Q: The target is thiosulfate sulfurtransferase like domain containing 1, from tetrapods, possibly just one domain of it. The binder is an antibody Fv, numbered sequentially along each chain.

Target: MSLGWPTRYLHKLLARASSTQAPGIMDRAHVISYKDLKALIASGKAHIVDVRSPEEVANGRIDDSVNIPVADVEEALKMDPETFKMKYIVDKPRLDDENLIFHCQMGRRGAQATETAIKLGYTKARNYAGGYKEWSEKEGK

Starting design: VH: EVQLVESGGGLVQPGGSLRLSCAASGFTISNSYMHWVRQAPGKGLEWVARIYPSDSSTNYADSVKGRFTISADTSKNTAYLQMNSLRAEDTAVYYCAREPFTDDGYGPVYWGQGTLVTVSS VL: DIQMTQSPSSLSASVGDRVTITCRASQDIITYLAWYQQKPGKAPKLLIYSASTLESGVPSRFSGSGSGTDFTLTISSLQPEDFATYYCQQLLDWPLTFGQGTKVEIK

In silico complex, binder last:
Amino acid sequence: MSLGWPTRYLHKLLARASSTQAPGIMDRAHVISYKDLKALIASGKAHIVDVRSPEEVANGRIDDSVNIPVADVEEALKMDPETFKMKYIVDKPRLDDENLIFHCQMGRRGAQATETAIKLGYTKARNYAGGYKEWSEKEGK
Amino acid sequence: EVQLVESGGGLVQPGGSLRLSCAASGFTISNSYMHWVRQAPGKGLEWVARIYPSDSSTNYADSVKGRFTISADTSKNTAYLQMNSLRAEDTAVYYCAREPFTDDGYGPVYWGQGTLVTVSS
Amino acid sequence: DIQMTQSPSSLSASVGDRVTITCRASQDIITYLAWYQQKPGKAPKLLIYSASTLESGVPSRFSGSGSGTDFTLTISSLQPEDFATYYCQQLLDWPLTFGQGTKVEIK
Repeated sequence: MSLGWPTRYLHKLLARASSTQAPGIMDRAHVISYKDLKALIASGKAHIVDVRSPEEVANGRIDDSVNIPVADVEEALKMDPETFKMKYIVDKPRLDDENLIFHCQMGRRGAQATETAIKLGYTKARNYAGGYKEWSEKEGK
Repeated sequence: EVQLVESGGGLVQPGGSLRLSCAASGFTISNSYMHWVRQAPGKGLEWVARIYPSDSSTNYADSVKGRFTISADTSKNTAYLQMNSLRAEDTAVYYCAREPFTDDGYGPVYWGQGTLVTVSS
Repeated sequence: DIQMTQSPSSLSASVGDRVTITCRASQDIITYLAWYQQKPGKAPKLLIYSASTLESGVPSRFSGSGSGTDFTLTISSLQPEDFATYYCQQLLDWPLTFGQGTKVEIK
């Protein structure tokens, strides 16, 4: 009695594994909801990078976030840990950090930052896709 | 003032290649997503590819992966779509579109006029 | 891939009518949805982004609503220049899929 596995299904999985592109930045594995982000912050584990402009951050931010504008993210993540800490005052994230979260105003810049981080080896980076727009609305700001 | 001008479309046989260009003015492409979107005659819109020129990151529709390559030359303020192994189903008007990177909820906002690619024997 | 289904595929309406077009996503896309208008021989024009935010220069008779999987474009009082094809597009995940379009025709 043979097990009848669909060959087409296996080809689909292999094709995805062989892609030279970074994983989709809006992939569910790389997105975090408002509810889950709020819980992560409450547990003290969140490492939040706000990739908006300094002007946007000056008008409101998620508490304890670090501002690294999206155009600077690749250079920032390539810095040695000492240089990163001197510039951004927080420790550079580890490559295996499960709690590295990028966000912007409405999700697109955060998605790009997440993709950039994944290409550099931060394979568990996530985008808070609702962004500061959602955050401020739900927090009553 | 933002303008996108596509060129390079034409008639090509199946299996052939074309390179589309999207010359941009009124903004610097390094601070945008640049997209290609196509529309087959009488059909709807199909997103094809995007590039973030600042770090050259790209994504593609499954229908074109491995055959099409999006690229950008920031010194010429121009995006490109290299199309190889063309098929009849690639026949479409190809639009270049800009998604501004200063506001991040938009999608493609500014569109070129489109350039027609016909793949036929 | 996230599938986007528009309804109806086409409709006929008179000037002054209220027109409603719906778009359904195959999975939760939060508010990552845009609406476009396209006239024959022209490139698409962005009307609404982030599900409900009106693009600059777009008349206030256009509005968008919804979140999650169900979204609506409404034209409160149809004008002669509104006869066109309308598309939704999800912006959550690659590929950034469009709906199949809704053609709005003069009655």

What is the site like?

A: On the target, one loop presents Gln21 to Met26 and another Cys104 to Gly107. Helices supply Val70, Ala71, Glu74, Arg108, Arg109, Gln112, Glu115 and Thr116. All structures and changes in binding here are computed, with no measurement to confirm them.

Q: The first trial is VL W94V, in CDR-L3. Trp94 grazes the target's Gly24 and Arg108. What happens?

A: Predicted affinity decreases sharply, and no reliable pose emerges. Despite its light contacts, the large ring may fill space or support the loop in a way valine cannot.

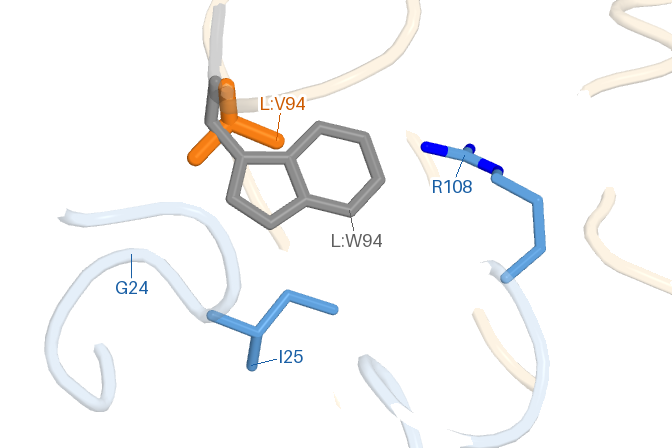
VL W94V overlaid on the earlier pose near Gly24, Ile25 and Arg108, with the old side chain gray, the new one orange and target residues blue. In every panel, a dashed line is a polar contact in that particular model; a bond that most other predictions lack is treated as absent in the text.

Q: What about VL Q27W with VL L96Q? Gln27, in CDR-L1, has no regular target contact, and Leu96, in CDR-L3, brushes the target's Arg108.

A: The pair brings a large decrease in predicted affinity and leaves the pose uncertain. A polar glutamine may disturb packing at position 96, but the two effects cannot be separated.

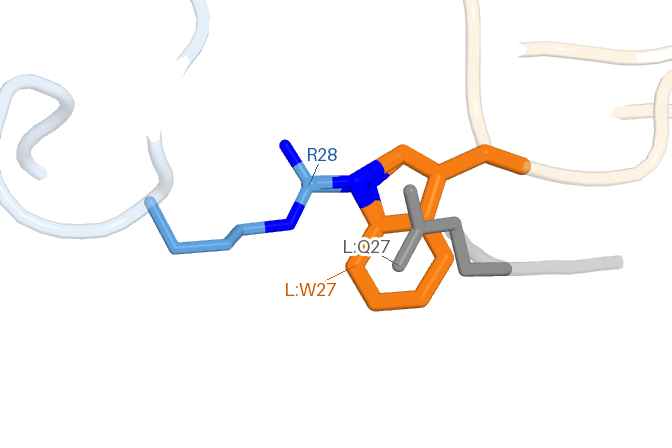
VL Q27W near target Arg28.

Q: VH H35W comes with VH G105E. His35, in CDR-H1, has no lasting target contact, while Gly105, in CDR-H3, lies lightly against the target's Met106 and Arg108.

A: Predicted affinity decreases steeply, with no dependable model of the complex. Both substitutions add bulk, so crowding is plausible at either position.

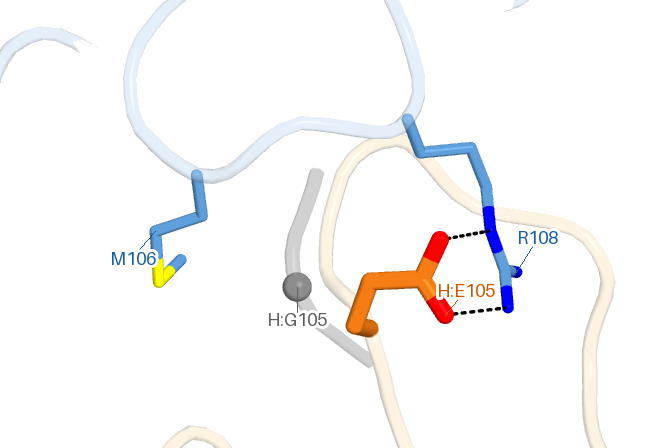
VH G105E beside target Met106 and Arg108.

Q: And VL S50L with VL L92P? Ser50, in CDR-L2, just reaches the target's Met106, and Leu92, in CDR-L3, rests against its Met26.

A: Predicted affinity increases, making this the best design so far. Leu50 packs against Met106, while VL Tyr32 stops doing so. Pro92 has no steady contact in this model, and VH Asp55 now touches the target's Glu74. Leucine probably suits the nonpolar methionine, and proline may stiffen its loop, but neither is tested alone.

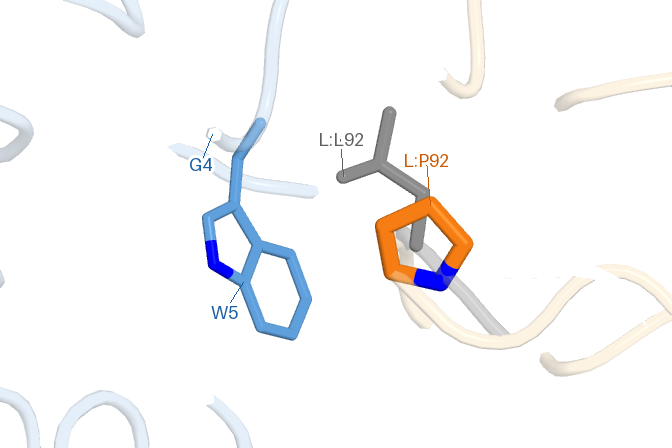
VL L92P near target Gly4 and Trp5, with the old binder overlaid on the new pose.

Q: On that design, how do VH S57D and VH Y106L fare? Ser57, in CDR-H2, hydrogen-bonds to the target's Gln112, and Tyr106, in CDR-H3, leans on its Met106.

A: There is a large decrease in predicted affinity, and the pose is unresolved. Aspartate may be repelled by the target's nearby Glu115, or leucine may cover Met106 less well than a ring.

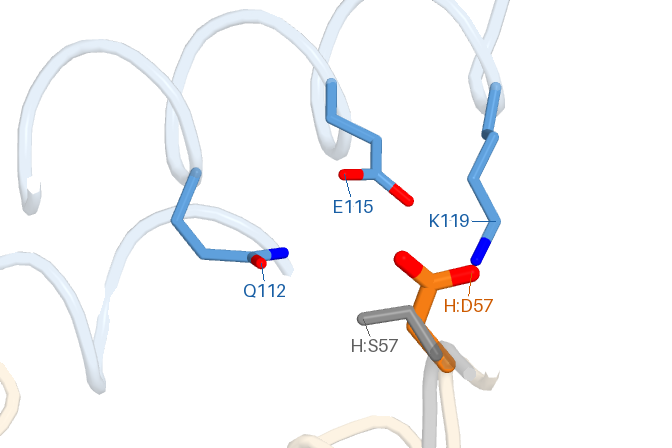
VH S57D overlaid on the earlier pose near target Gln112, Glu115 and Lys119.

Q: Take VL L50F with VL W94L. Leu50 packs against the target's Met106, and Trp94 now lies against its Arg108.

A: Predicted affinity decreases greatly, without a trustworthy pose. Tryptophan can offer arginine a broad aromatic face, which leucine lacks just as valine does. That could account for the result, leaving Phe50's effect unknown.

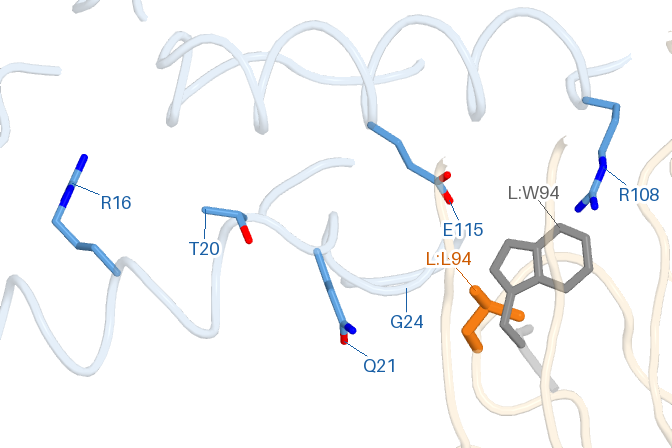
VL W94L with target Arg16, Thr20, Gln21, Gly24, Arg108 and Glu115.

Q: What of VL P92L with VL W94Y? Pro92 has no steady contact, and Trp94 sits against the target's Arg108.

A: This gives a steep decrease in predicted affinity and no settled pose. Tyrosine's smaller ring may be an inadequate replacement, though losing the proline could also matter.

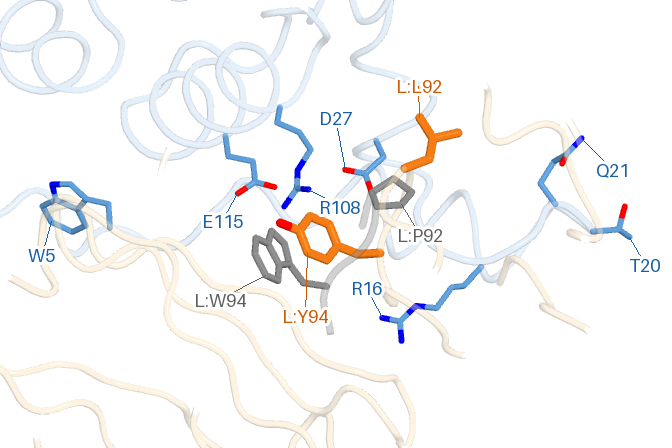
VL W94Y and P92L with target residues including Trp5, Gln21, Arg108 and Glu115.

Q: VL P95F replaces a CDR-L3 proline that makes no consistent target contact. What follows?

A: Predicted affinity decreases sharply, and the binder cannot be placed with confidence. Proline here commonly shapes CDR-L3 in kappa chains, so it probably helps position Trp94.

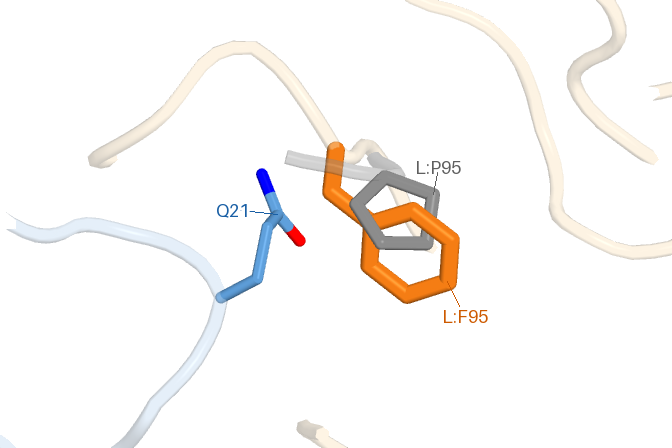
VL P95F overlaid on the earlier pose near target Gln21.

Q: And VH N31D, in CDR-H1? Asn31 skims the target's Val70 and Ala71.

A: Predicted affinity increases, and Asp31 joins the best design so far. It makes no steady target contact, so the contacts do not explain the gain.

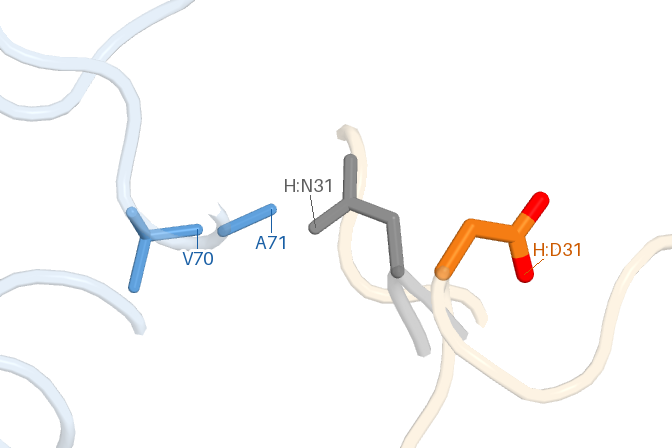
VH N31D near target Val70 and Ala71.

Q: Consider VH Y52Q with VH E99D. Tyr52, in CDR-H2, packs against the target's Gln112 and hydrogen-bonds to its Ala71 backbone. Glu99, in CDR-H3, forms a salt bridge with its Arg108.

A: A large decrease in predicted affinity follows, with no reliable pose. Glutamine may not reproduce tyrosine's packing and hydrogen bond, and the shorter aspartate may fall short of Arg108. Either could be responsible.

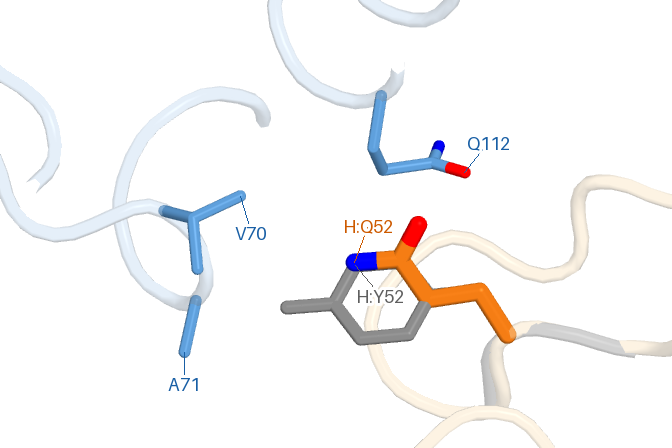
VH Y52Q overlaid on the earlier pose near target Val70, Ala71 and Gln112.

Q: What about VH N59G with VH F101L? Asn59, in CDR-H2, grazes the target's Ala22 and Glu115. Phe101, in CDR-H3, packs against its Val70, Arg108, Arg109 and Gln112.

A: Predicted affinity increases, and both substitutions enter the best design so far. Gly59 has no steady contact, and Leu101 packs only against Arg109. VL Leu91 gains packing with Arg108, while VH Arg50 loses its hydrogen bond to Gln112. Smaller side chains may let the surfaces settle together, but the credit cannot be divided.

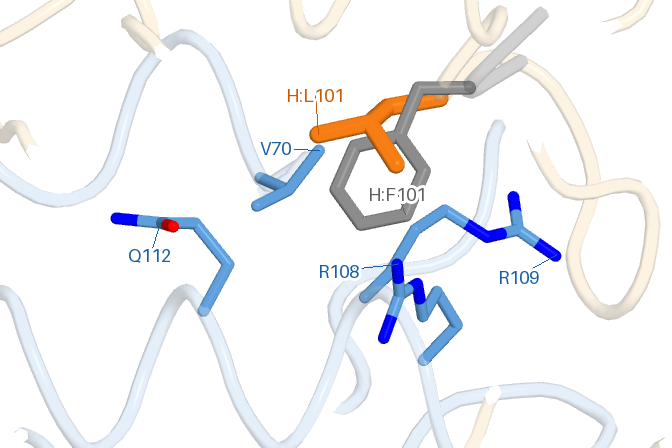
VH F101L among target Val70, Arg108, Arg109 and Gln112.

Q: From there, take VH L101V with VL P92L. Leu101 touches the target's Arg109. Pro92 now packs against its Ile25 and Met26, with a backbone hydrogen bond to Ile25.

A: Predicted affinity decreases greatly, and the pose becomes uncertain. Valine may be too short for Arg109, or CDR-L3 may need proline to hold this arrangement. Leu92 is compatible with a pose in the starting design, so any cost probably depends on its surroundings.

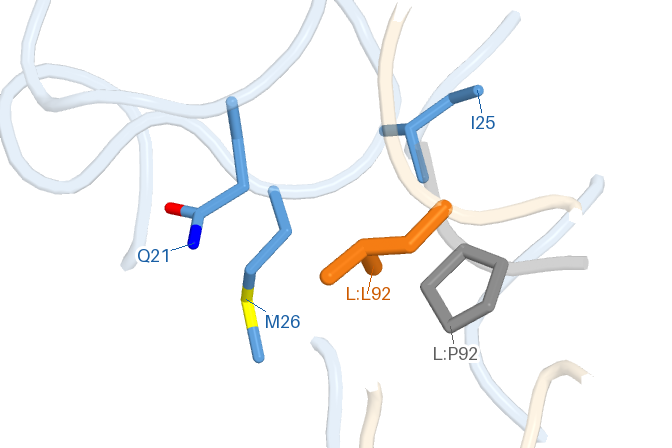
VL P92L near target Gln21, Ile25 and Met26.

Q: How about VL D93S with VL L96Q? In CDR-L3, Asp93 brushes the target's Gly24, and Leu96 its Arg108.

A: The decrease in predicted affinity is large. The pose shifts, leaving Ser93 grazing the target's Gln21 and Ala22, and Gln96 grazing Ala22. VH Tyr33 and Leu101 gain packing, but VH Arg50 loses its salt bridge to target Glu115, and VH Ser54 and Ser57 lose hydrogen bonds to target Ala71 and Gln112. Altering CDR-L3 seems to unseat CDR-H2, though either substitution could be the cause.

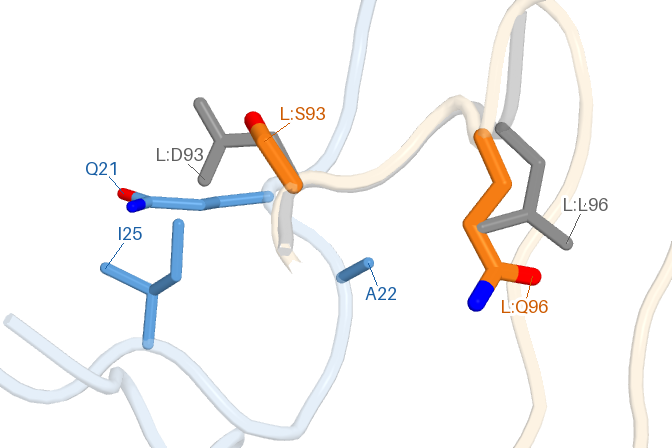
VL D93S and L96Q near target Gln21, Ala22 and Ile25, with the old binder overlaid on the new pose.

Q: And VL L96F alone, replacing that light contact with the target's Arg108?

A: Predicted affinity decreases steeply. Phe96 has no steady target contact. VH Leu101 moves from the target's Arg109 to its Gln112, VH Ser57 loses its bond to Gln112, and VL Ile30 leaves target Met26, while VL Trp94 gains target Gln21. Position 96 typically lies where VH meets VL, so leucine's size and nonpolar character may both help align the loops.

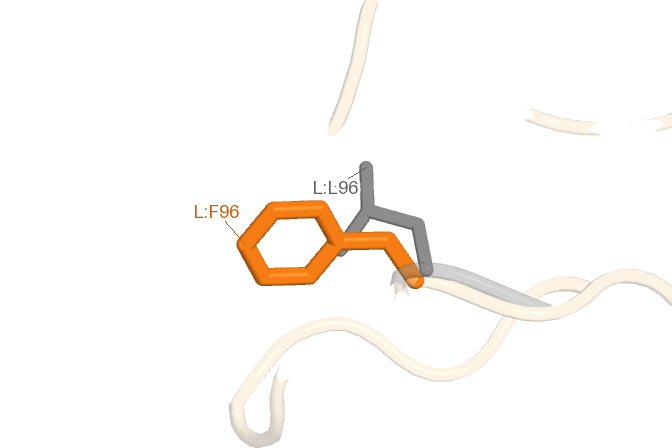
VL L96F, with the old binder overlaid on the new pose and no target residue close enough to draw.

Q: What happens with VH Y52W and VH D55E, both in CDR-H2? Tyr52 bonds to the target's Ala71 backbone and packs against its Gln112. Asp55 touches its Glu74 and hydrogen-bonds to Gln112 and Thr116.

A: Predicted affinity decreases by a wide margin. Trp52 packs against the target's Val70, Ala71 and Gln112 but loses the backbone bond, as does VH Ser54. Glu55 keeps the Thr116 bond, loses the Gln112 bond and puts its negative charge close to Glu74. VH Leu101 also leaves target Arg109. Repulsion and lost bonds probably outweigh new contacts made by VH Tyr33, Ser57 and Tyr60, though neither substitution is isolated.

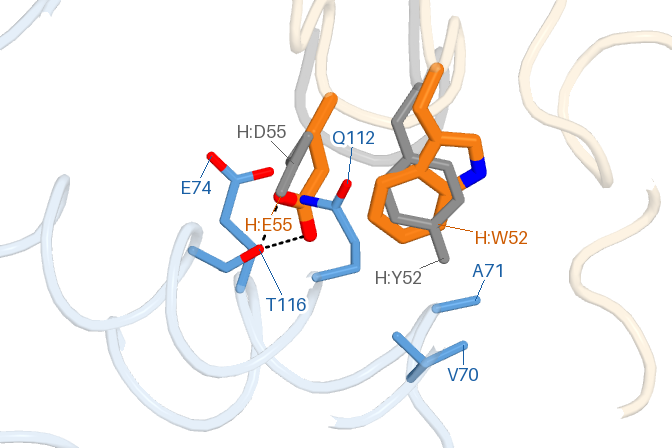
VH D55E and Y52W among target Val70, Ala71, Glu74, Gln112 and Thr116.

Q: Which design is best overall?

A: The one carrying VL S50L and L92P with VH N31D, N59G and F101L. Its predicted affinity is far above the start's, and its interface is modelled with confidence.

Final design: VH: EVQLVESGGGLVQPGGSLRLSCAASGFTISDSYMHWVRQAPGKGLEWVARIYPSDSSTGYADSVKGRFTISADTSKNTAYLQMNSLRAEDTAVYYCAREPLTDDGYGPVYWGQGTLVTVSS VL: DIQMTQSPSSLSASVGDRVTITCRASQDIITYLAWYQQKPGKAPKLLIYLASTLESGVPSRFSGSGSGTDFTLTISSLQPEDFATYYCQQLPDWPLTFGQGTKVEIK

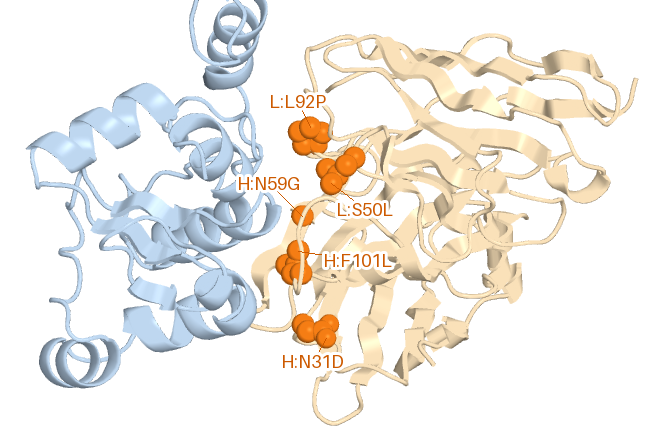
The final complex, with the target pale blue, the binder pale orange and side chains that differ from the start as orange spheres.

Q: What does this target want from a binder?

A: The predictions favor acidic partners for its arginines: VH Glu99 for Arg108, and VH Asp104 for Arg109. Asp104, which no trial changes, also bonds to the backbone of the target's Gln105 to Gly107. VL Trp94 and Leu91 pack against Arg108, and VH Leu101 against Arg109.

The target's Gln112 takes hydrogen bonds from VH Tyr33, Asp55 and Ser57, its Ala71 backbone from VH Tyr52 and Ser54, and its Glu115 pairs with VH Arg50. Nonpolar patches suit nonpolar partners: VL Leu50 for target Met106, and VL Ile30 and Pro92 for target Met26. VH Asp31 and Gly59 are retained without any steady contact.

The predictions weigh most clearly against shrinking VL Trp94 or putting phenylalanine at VL Pro95 or Leu96. Less certainly, since those substitutions come in pairs, they disfavor bulk at VH His35 or Gly105 and new or longer acidic side chains near the target's Glu74 and Glu115.